Designing a minibinder for an Alicyclobacillus tRNA methyltransferase

The surface that the binder covered on tRNA (guanine-N(7)-)-methyltransferase from Alicyclobacillus stretched from an arginine-rich N-terminal segment, across a glycine-rich loop, to neighbouring loops and helices bearing aromatic and charged side chains. The 64-residue minibinder met it mainly with its second helix, its fourth helix and its C-terminal tail. All structures and binding outcomes described here were predicted by computer, and none was measured.

Target sequence: MRFRTGHRLEKWLEGGRDHLFDAYQGDPAAWYQALTEPIALEIGCGRGGFIRQMARLHPETRFVGVDRVLAVAAKAAYGAALYGLGNLSFLVGDVERFGPLWTEPRVAWLYLNFSDPWPKKRHHKRRLTAPAKLAWYAQWMRPEAWLEQKTDNLEFFEWSLESFRASGWEIAEVERGFPPGDPGGTLSGKYVQTEYETRFRQLGQPIYYLRARPAR

Starting binder sequence: DFEDELLDALERYLPDGDAYYLYFRMRRYMRYHPDDRFTRRLRRNLGNIEDLLEDFIINYDDFD

Backbone model:
Amino acid sequence: MRFRTGHRLEKWLEGGRDHLFDAYQGDPAAWYQALTEPIALEIGCGRGGFIRQMARLHPETRFVGVDRVLAVAAKAAYGAALYGLGNLSFLVGDVERFGPLWTEPRVAWLYLNFSDPWPKKRHHKRRLTAPAKLAWYAQWMRPEAWLEQKTDNLEFFEWSLESFRASGWEIAEVERGFPPGDPGGTLSGKYVQTEYETRFRQLGQPIYYLRARPAR
Amino acid sequence: DFEDELLDALERYLPDGDAYYLYFRMRRYMRYHPDDRFTRRLRRNLGNIEDLLEDFIINYDDFD
């Protein structure tokens, strides 16, 4: 999606330009190759609250947030610029288009936080945990890498567990609700809370969590 | 019903893939902000979906 005009979008694009790559216009394969490892990636990053916190906690790691909507990614990139986070990049693009172009295993951690549940059966292929997506993630992920999913949607979580199992992934951790905790010193996002997650918890919603990796 | 009307309004303005992504993001927003000003405005009038969508992205979308 693209807005035709808007002083806000123009401001975000200009101010955040060093933090934003447009995969609709550029070459996402070349961009991916140019990143410095270790790399941690969030698909569906929204305004970037999660990935920005991660970038602050781990200045040695390259964090990448992906969103398909230009205005959303531009706002997130502008935020990275305001906080001076040189290790934080955003990609605006469609994972269905750029995902197959990334064939080298370079990603150390992959985060799927509160992605769209697509409740109707005919849309399940669009879920970020669908088998086609998992096949791309497996090509991107280093042997020691982990994928983490958080969601407030029980049906989507149980469906995702089946998708990982059917795709031959090892599921190392499952939480059907868990309390807040300290983030620790690892690249795990399990205990990194955003305002978005905090709202679900305040409403009494359990947060479902899993950690998985491709079987070797 | 309202959910069908919202999706139809977004589809008239946006490509299908973007319409669905923003539709679900707006519905989750409404679920967790049932009584706020934007949710009430959205329920009342979908006639200017372009303005509603722009306002949502700039001022209300809290997905992070």
């Amino acid at each position: 999606m693209r807005f035709r005009t808007g002083h806000r979008l123009e401001k975000w694009l200009e101010g955040g330009r060093d933090h934003l790559f447009d995969a609709y216009q550029g070459d996402p394969a070349a961009w991916y190759q140019a990143l410095t490892e270790p790399i941690a990636l969030e698909i569906g990053c929204g305004r970037g609250g999660f990935i920005r916190q991660m970038a602050r906690l781990h200045p040695e790691t390259r964090f990448v947030g992906v969103d398909r909507v230009l205005a959303v990614a531009a706002k997130a990139a502008y935020g990275a610029a305001l906080y001076g986070l040189g290790n934080l990049s955003f990609l605006v693009g469609d994972v269905e288009r750029f995902g197959p172009l990334w064939t080298e295993p370079r990603v150390a951690w992959l985060y799927l936080n509160f992605s769209d549940p697509w409740p109707k059966k005919r849309h399940h292929k669009r879920r970020l945990t669908a088998p086609a997506k998992l096949a791309w993630y497996a090509q991107w992920m280093r042997p020691e890498a982990w994928l983490e999913q958080k969601t407030d949607n029980l049906e989507f979580f149980e469906w995702s567990l089946e998708s990982f199992r059917a795709s031959g992934w090892e599921i190392a951790e499952v939480e059907r609700g868990f309390p807040p905790g300290d983030p620790g010193g690892t690249l795990s996002g399990k205990y990194v809370q955003t305002e978005y997650e905090t709202r679900f918890r305040q409403l009494g919603q359990p947060i479902y969590y899993l950690r998985a990796r491709p079987a070797r | 019903d309202f959910e069908d009307e919202l999706l139809d309004a977004l589809e008239r303005y946006l490509p299908d893939g973007d319409a669905y992504y923003l539709y679900f993001r707006m519905r989750r927003y409404m679920r967790y902000h049932p009584d706020d000003r934007f949710t009430r405005r959205l329920r009342r009038n979908l006639g200017n979906i372009e303005d509603l969508l722009e306002d949502f992205i700039i001022n209300y979308d809290d997905f992070d």

Binder helix 2 lay against target R68, W118 and F200, helix 4 covered target M1, F3 and R8, and the tail followed the target loop around R47. Each variant was made from, and compared with, the parent sequence, meaning the best design up to that point.

The first substitution, F24Y, added a hydroxyl to a helix 2 ring that rested on target W118 and P119. Predicted binding was essentially unchanged, and F24 was kept. The tyrosine lay against target D116 and P117 instead, suggesting that this loop could accommodate either ring.

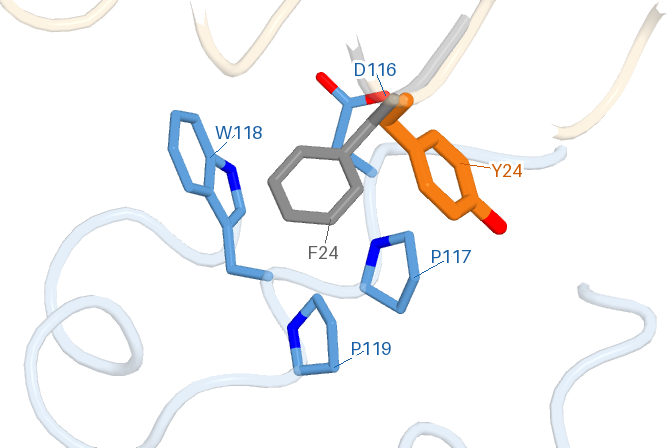
F24Y beside target D116, P117, W118 and P119, with the old side chain in gray, the new one in orange and target residues in blue. Throughout, dashed lines are the polar contacts of just the one model drawn; a bond that most other predictions lack is treated as absent in the text.

Y13D put an aspartate in place of a helix 1 tyrosine that only grazed target F3. The variant was a far poorer predicted binder and was discarded. It could not be placed reliably on the target. So slight a contact did not explain the loss, although the tyrosine may have supported the binder's own fold, and aspartate is a poor helix former.

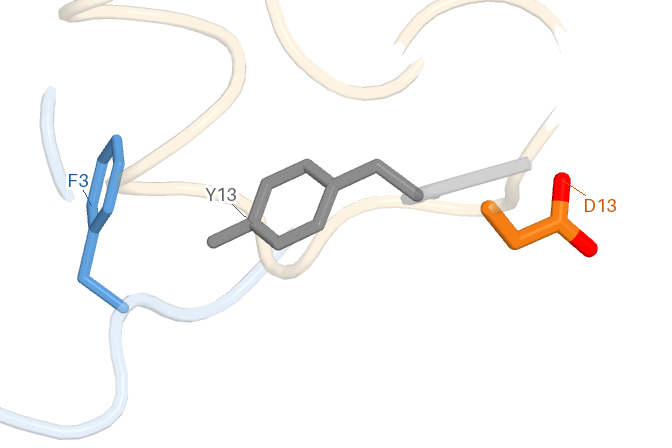
Y13D near target F3, with the variant superimposed on the parent's pose.

In helix 4, I58E replaced an isoleucine that leaned on target R8 and made a backbone hydrogen bond to target K75. The predicted effect was neutral, so the parent sequence stayed. The glutamate formed a salt bridge with R8 and touched target W12 and K75, but binder Y20 and F63 lost some packing. These gains and losses may have cancelled.

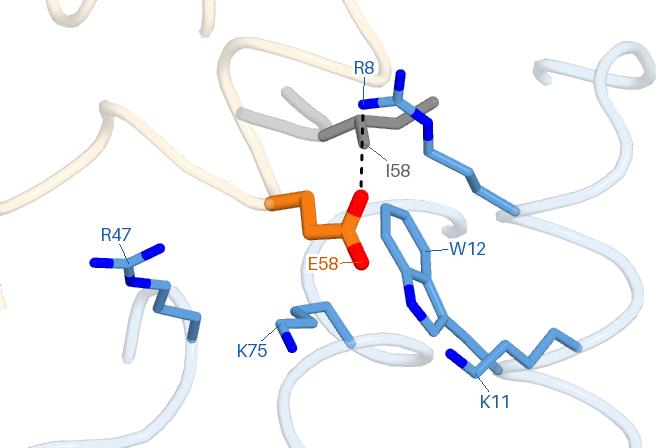
I58E among target R8, K11, W12, R47 and K75.

D64Y changed the binder's C-terminal residue. The aspartate formed a salt bridge with target R47 and hydrogen bonds to target T194 and the backbone of Y196, while its own backbone paired with those of target G49 and F50. The variant was predicted to bind far worse and was dropped. No dependable bound structure emerged, probably because a bulky, neutral ring could not stand in for a small carboxylate in this polar site.

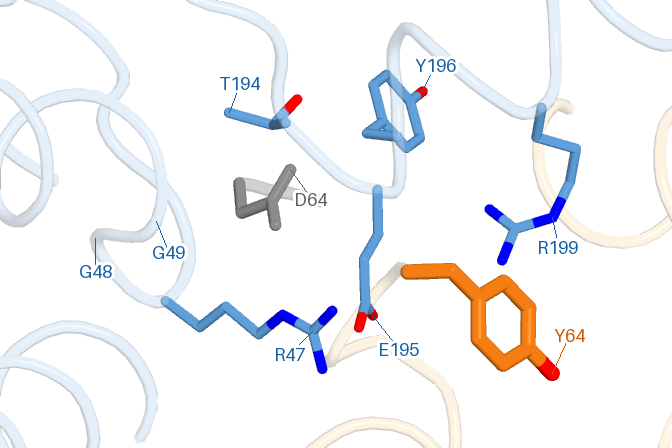
D64Y overlaid on the parent's pose, near target R47, G49, T194 and Y196.

Also in the tail, D61F replaced an aspartate that only brushed target R47 and V72. The predicted effect was strongly positive, and the variant became the parent sequence. The phenylalanine packed against target G46 and V72 and made a backbone hydrogen bond to R47. Elsewhere, binder D16 gained a salt bridge with target R126, and binder R25 switched from target D67 to D116. The likely benefit was that a ring covered a nonpolar patch where a charge had contributed little.

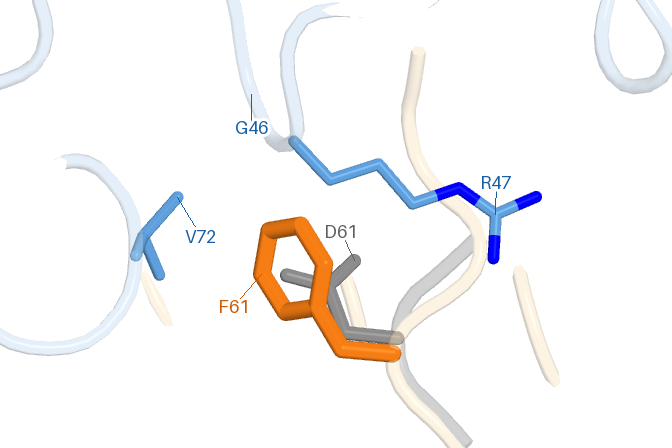
D61F beside target G46, R47 and V72.

D16N+F63Y altered two loop residues. Binder D16 held the salt bridge with target R126, while binder F63 lay against target G46, F114 and Y196 and paired with the backbone of R47. Together the substitutions were predicted to destabilize the complex greatly, and neither was kept. N16 had only a glancing contact with target R68, as did Y63 with Y196, and binder D64 lost its salt bridge to R47. Lost charge pairing and a loosened tail were both plausible causes, which this variant could not separate.

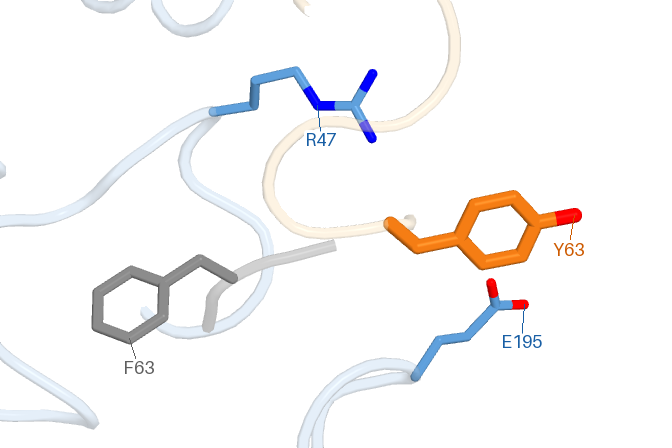
F63Y near target R47 and E195, with the parent binder superimposed on the variant's pose.

R28M+F63R changed the same tail phenylalanine along with a helix 2 arginine, which formed a salt bridge with target D152 and both touched and hydrogen-bonded to target F114. This was a far poorer predicted binder, and the parent sequence stood. The variant had no reliable position on the target. Placing a charge among aromatic side chains may have been costly, but the removal of R28 could also have contributed.

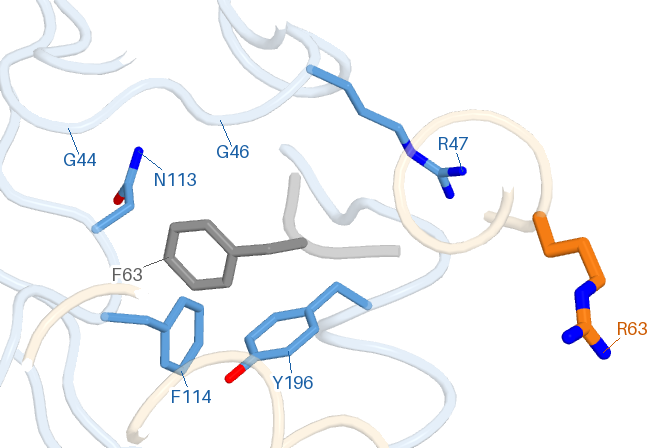
F63R overlaid on the parent's pose, among target G46, R47, F114 and Y196.

F63Y was then made alone, adding a hydroxyl to the ring beside target G46, F114 and Y196. The variant was predicted to bind about as well as the parent sequence, which was retained. The tyrosine preserved the phenylalanine's contacts and added a hydrogen bond to the backbone of target N113. The earlier loss with D16N+F63Y therefore seemed to come from D16N, either by itself or in combination with the tyrosine.

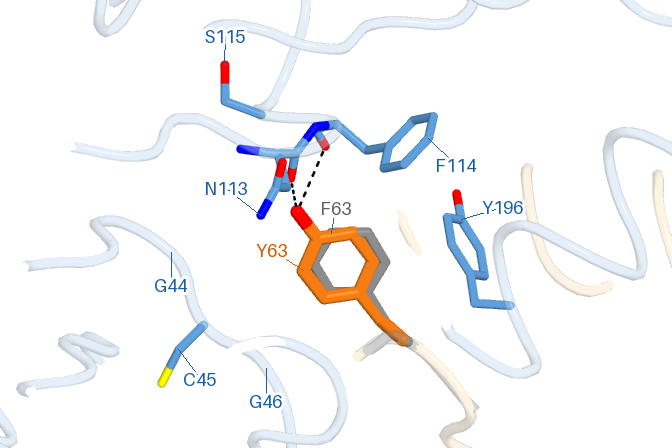
F63Y among target G46, N113, F114 and Y196.

Y32E+F61W replaced two aromatic residues. Binder Y32, in helix 2, rested on target Y196, F200 and L203, and binder F61 covered target G46 and V72. The predicted effect was strongly negative, and the pair was rejected. No trustworthy complex was obtained. Glutamate may have suited the hydrophobic patch poorly, or tryptophan may have been too large for the site at V72, but neither was tested alone.

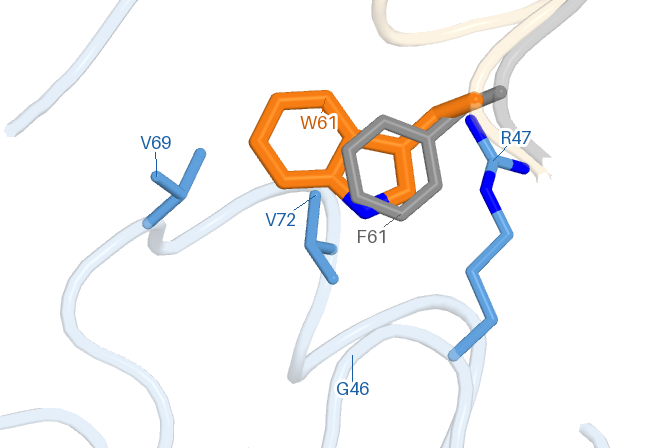
F61W beside target G46, R47, V69 and V72.

L14K+Y20E introduced charges at a loop leucine that skimmed target M1 and a helix 2 tyrosine that packed against target W118 and H123. The variant was predicted to bind much worse and was not carried forward. Its placement on the target was uncertain. Loss of the aromatic packing was a reasonable explanation, though a cost from the lysine could not be excluded.

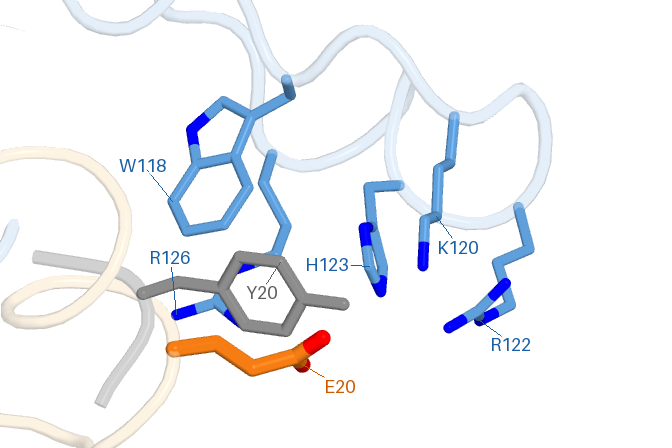
Y20E near target W118, K120, R122, H123 and R126.

H33D changed the loop residue just after helix 2, a histidine in light contact with target R199. It was predicted to destabilize the complex, so H33 remained. Despite its opposite charge, the aspartate made no lasting contact with R199 or any other target residue. The salt bridge from binder R28 to target D152 and the packing of binder Y32 against target L203 also disappeared, suggesting that the end of helix 2 had been disturbed.

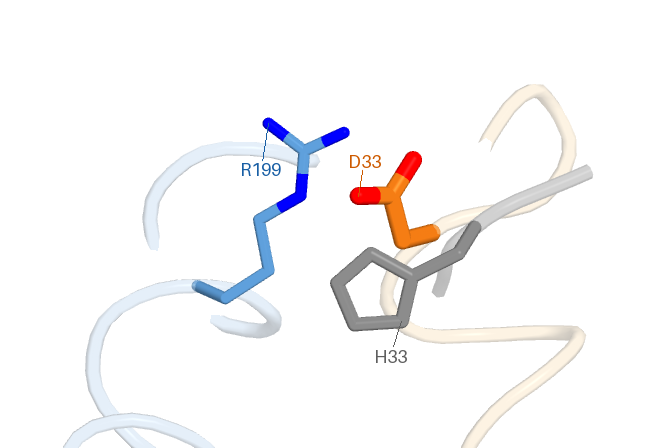
H33D beside target R199.

L22F enlarged a helix 2 leucine that touched target M1. The variant was a better predicted binder and became the parent sequence, now carrying L22F+D61F. The new ring settled on target V69, while binder Y21 gained contact with target V72 and binder Y13 with M1. Fuller coverage of this nonpolar surface probably outweighed some packing lost by binder E54 and F63.

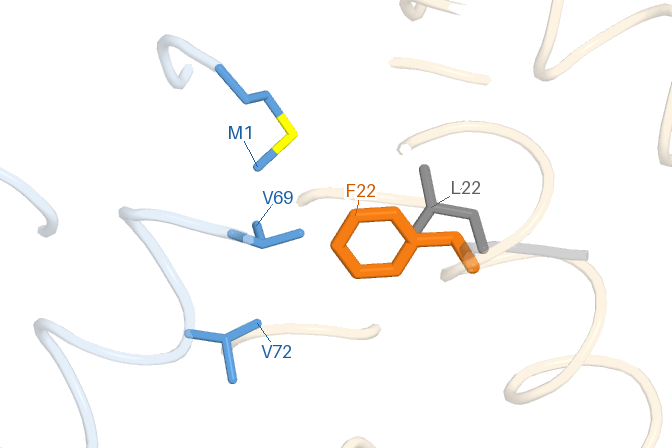
L22F near target M1, V69 and V72.

R28A+D62W shortened one side chain and enlarged another. Binder R28 formed a salt bridge with target D152 and hydrogen bonds to target Y196 and the backbones of F114 and S115, whereas binder D62, in the tail, scarcely reached target R47 and Y196. The pair was predicted to stabilize the complex, and both substitutions entered the parent sequence. The tryptophan lay against target E195, Y196, R199 and F200, and the alanine just reached F200. The broad indole ring may have more than repaid the lost polar contacts, perhaps using space freed by the alanine, but neither substitution could be credited alone.

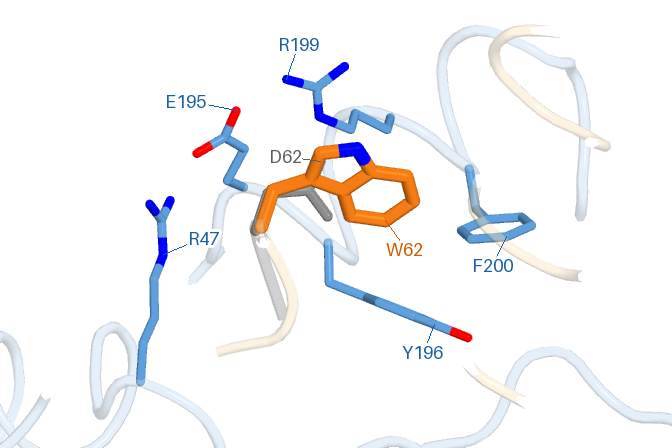
D62W among target R47, E195, Y196, R199 and F200.

A28Y placed a large side chain where that alanine had only grazed target F200. The predicted effect was negative, and A28 was retained. The tyrosine packed against F200, but binder W62 lost contact with target Y196, and binder D64 lost a hydrogen bond to the backbone of target E195. The rings at positions 28 and 62 may have competed for the same part of the surface.

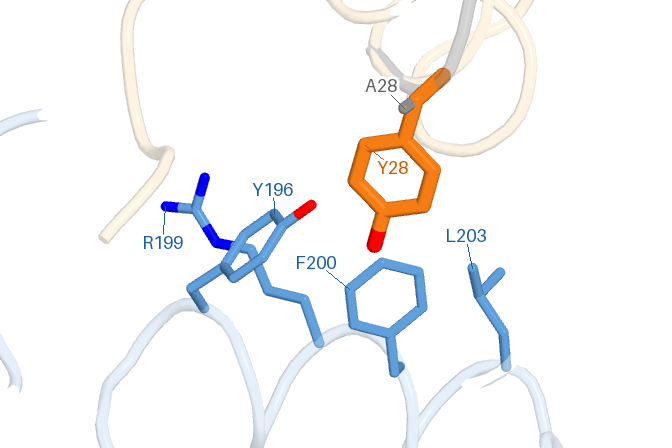
A28Y beside target Y196, R199, F200 and L203.

D18L replaced a helix 2 aspartate that formed a salt bridge with target R68. The variant was predicted to bind worse and was set aside. The leucine touched target M1 instead, while binder L53 lost its packing on M1 and binder E54 lost contacts with target F3 and R4. The substitution appeared to give up a useful charge pair for a surface that helix 4 had already covered.

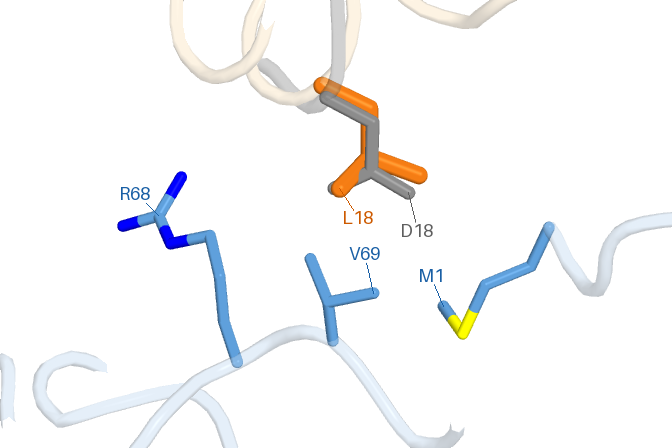
D18L near target M1, R68 and V69.

The best design overall was L22F+R28A+D61F+D62W. It was a far better predicted binder than the starting sequence, and its interface was modelled with confidence.

Final binder sequence: DFEDELLDALERYLPDGDAYYFYFRMRAYMRYHPDDRFTRRLRRNLGNIEDLLEDFIINYFWFD

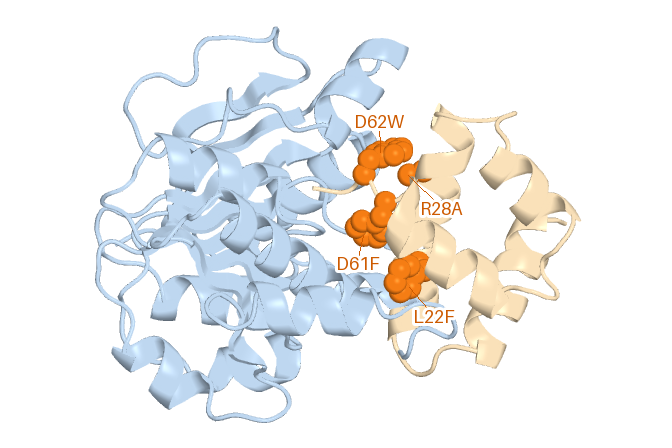
The whole final complex, with the target in pale blue, the binder in pale orange and the side chains that differ from the start as orange spheres.

Against this target, the predictions favored a tail of aromatic residues ending in an acid: binder F61 on target G46 and V72, W62 on the target patch from E195 to F200, phenylalanine or tyrosine at position 63, and D64 held by target R47 and T194. In helix 2 they favored D18 paired with target R68, F22 on target V69, either phenylalanine or tyrosine at position 24, and a small residue at position 28 when W62 was present. Binder Y20, Y21 and Y32 supplied further aromatic packing, while helix 4 covered the target's N-terminal segment and accepted isoleucine or glutamate at position 58. The predictions argued against exchanging the acids at positions 18 and 64 for larger neutral side chains, and against aspartate at positions 13 and 33. Less directly, because the evidence came from paired substitutions, they also disfavored removing the charge of D16 or putting charges in place of the rings at positions 20, 32 and 63.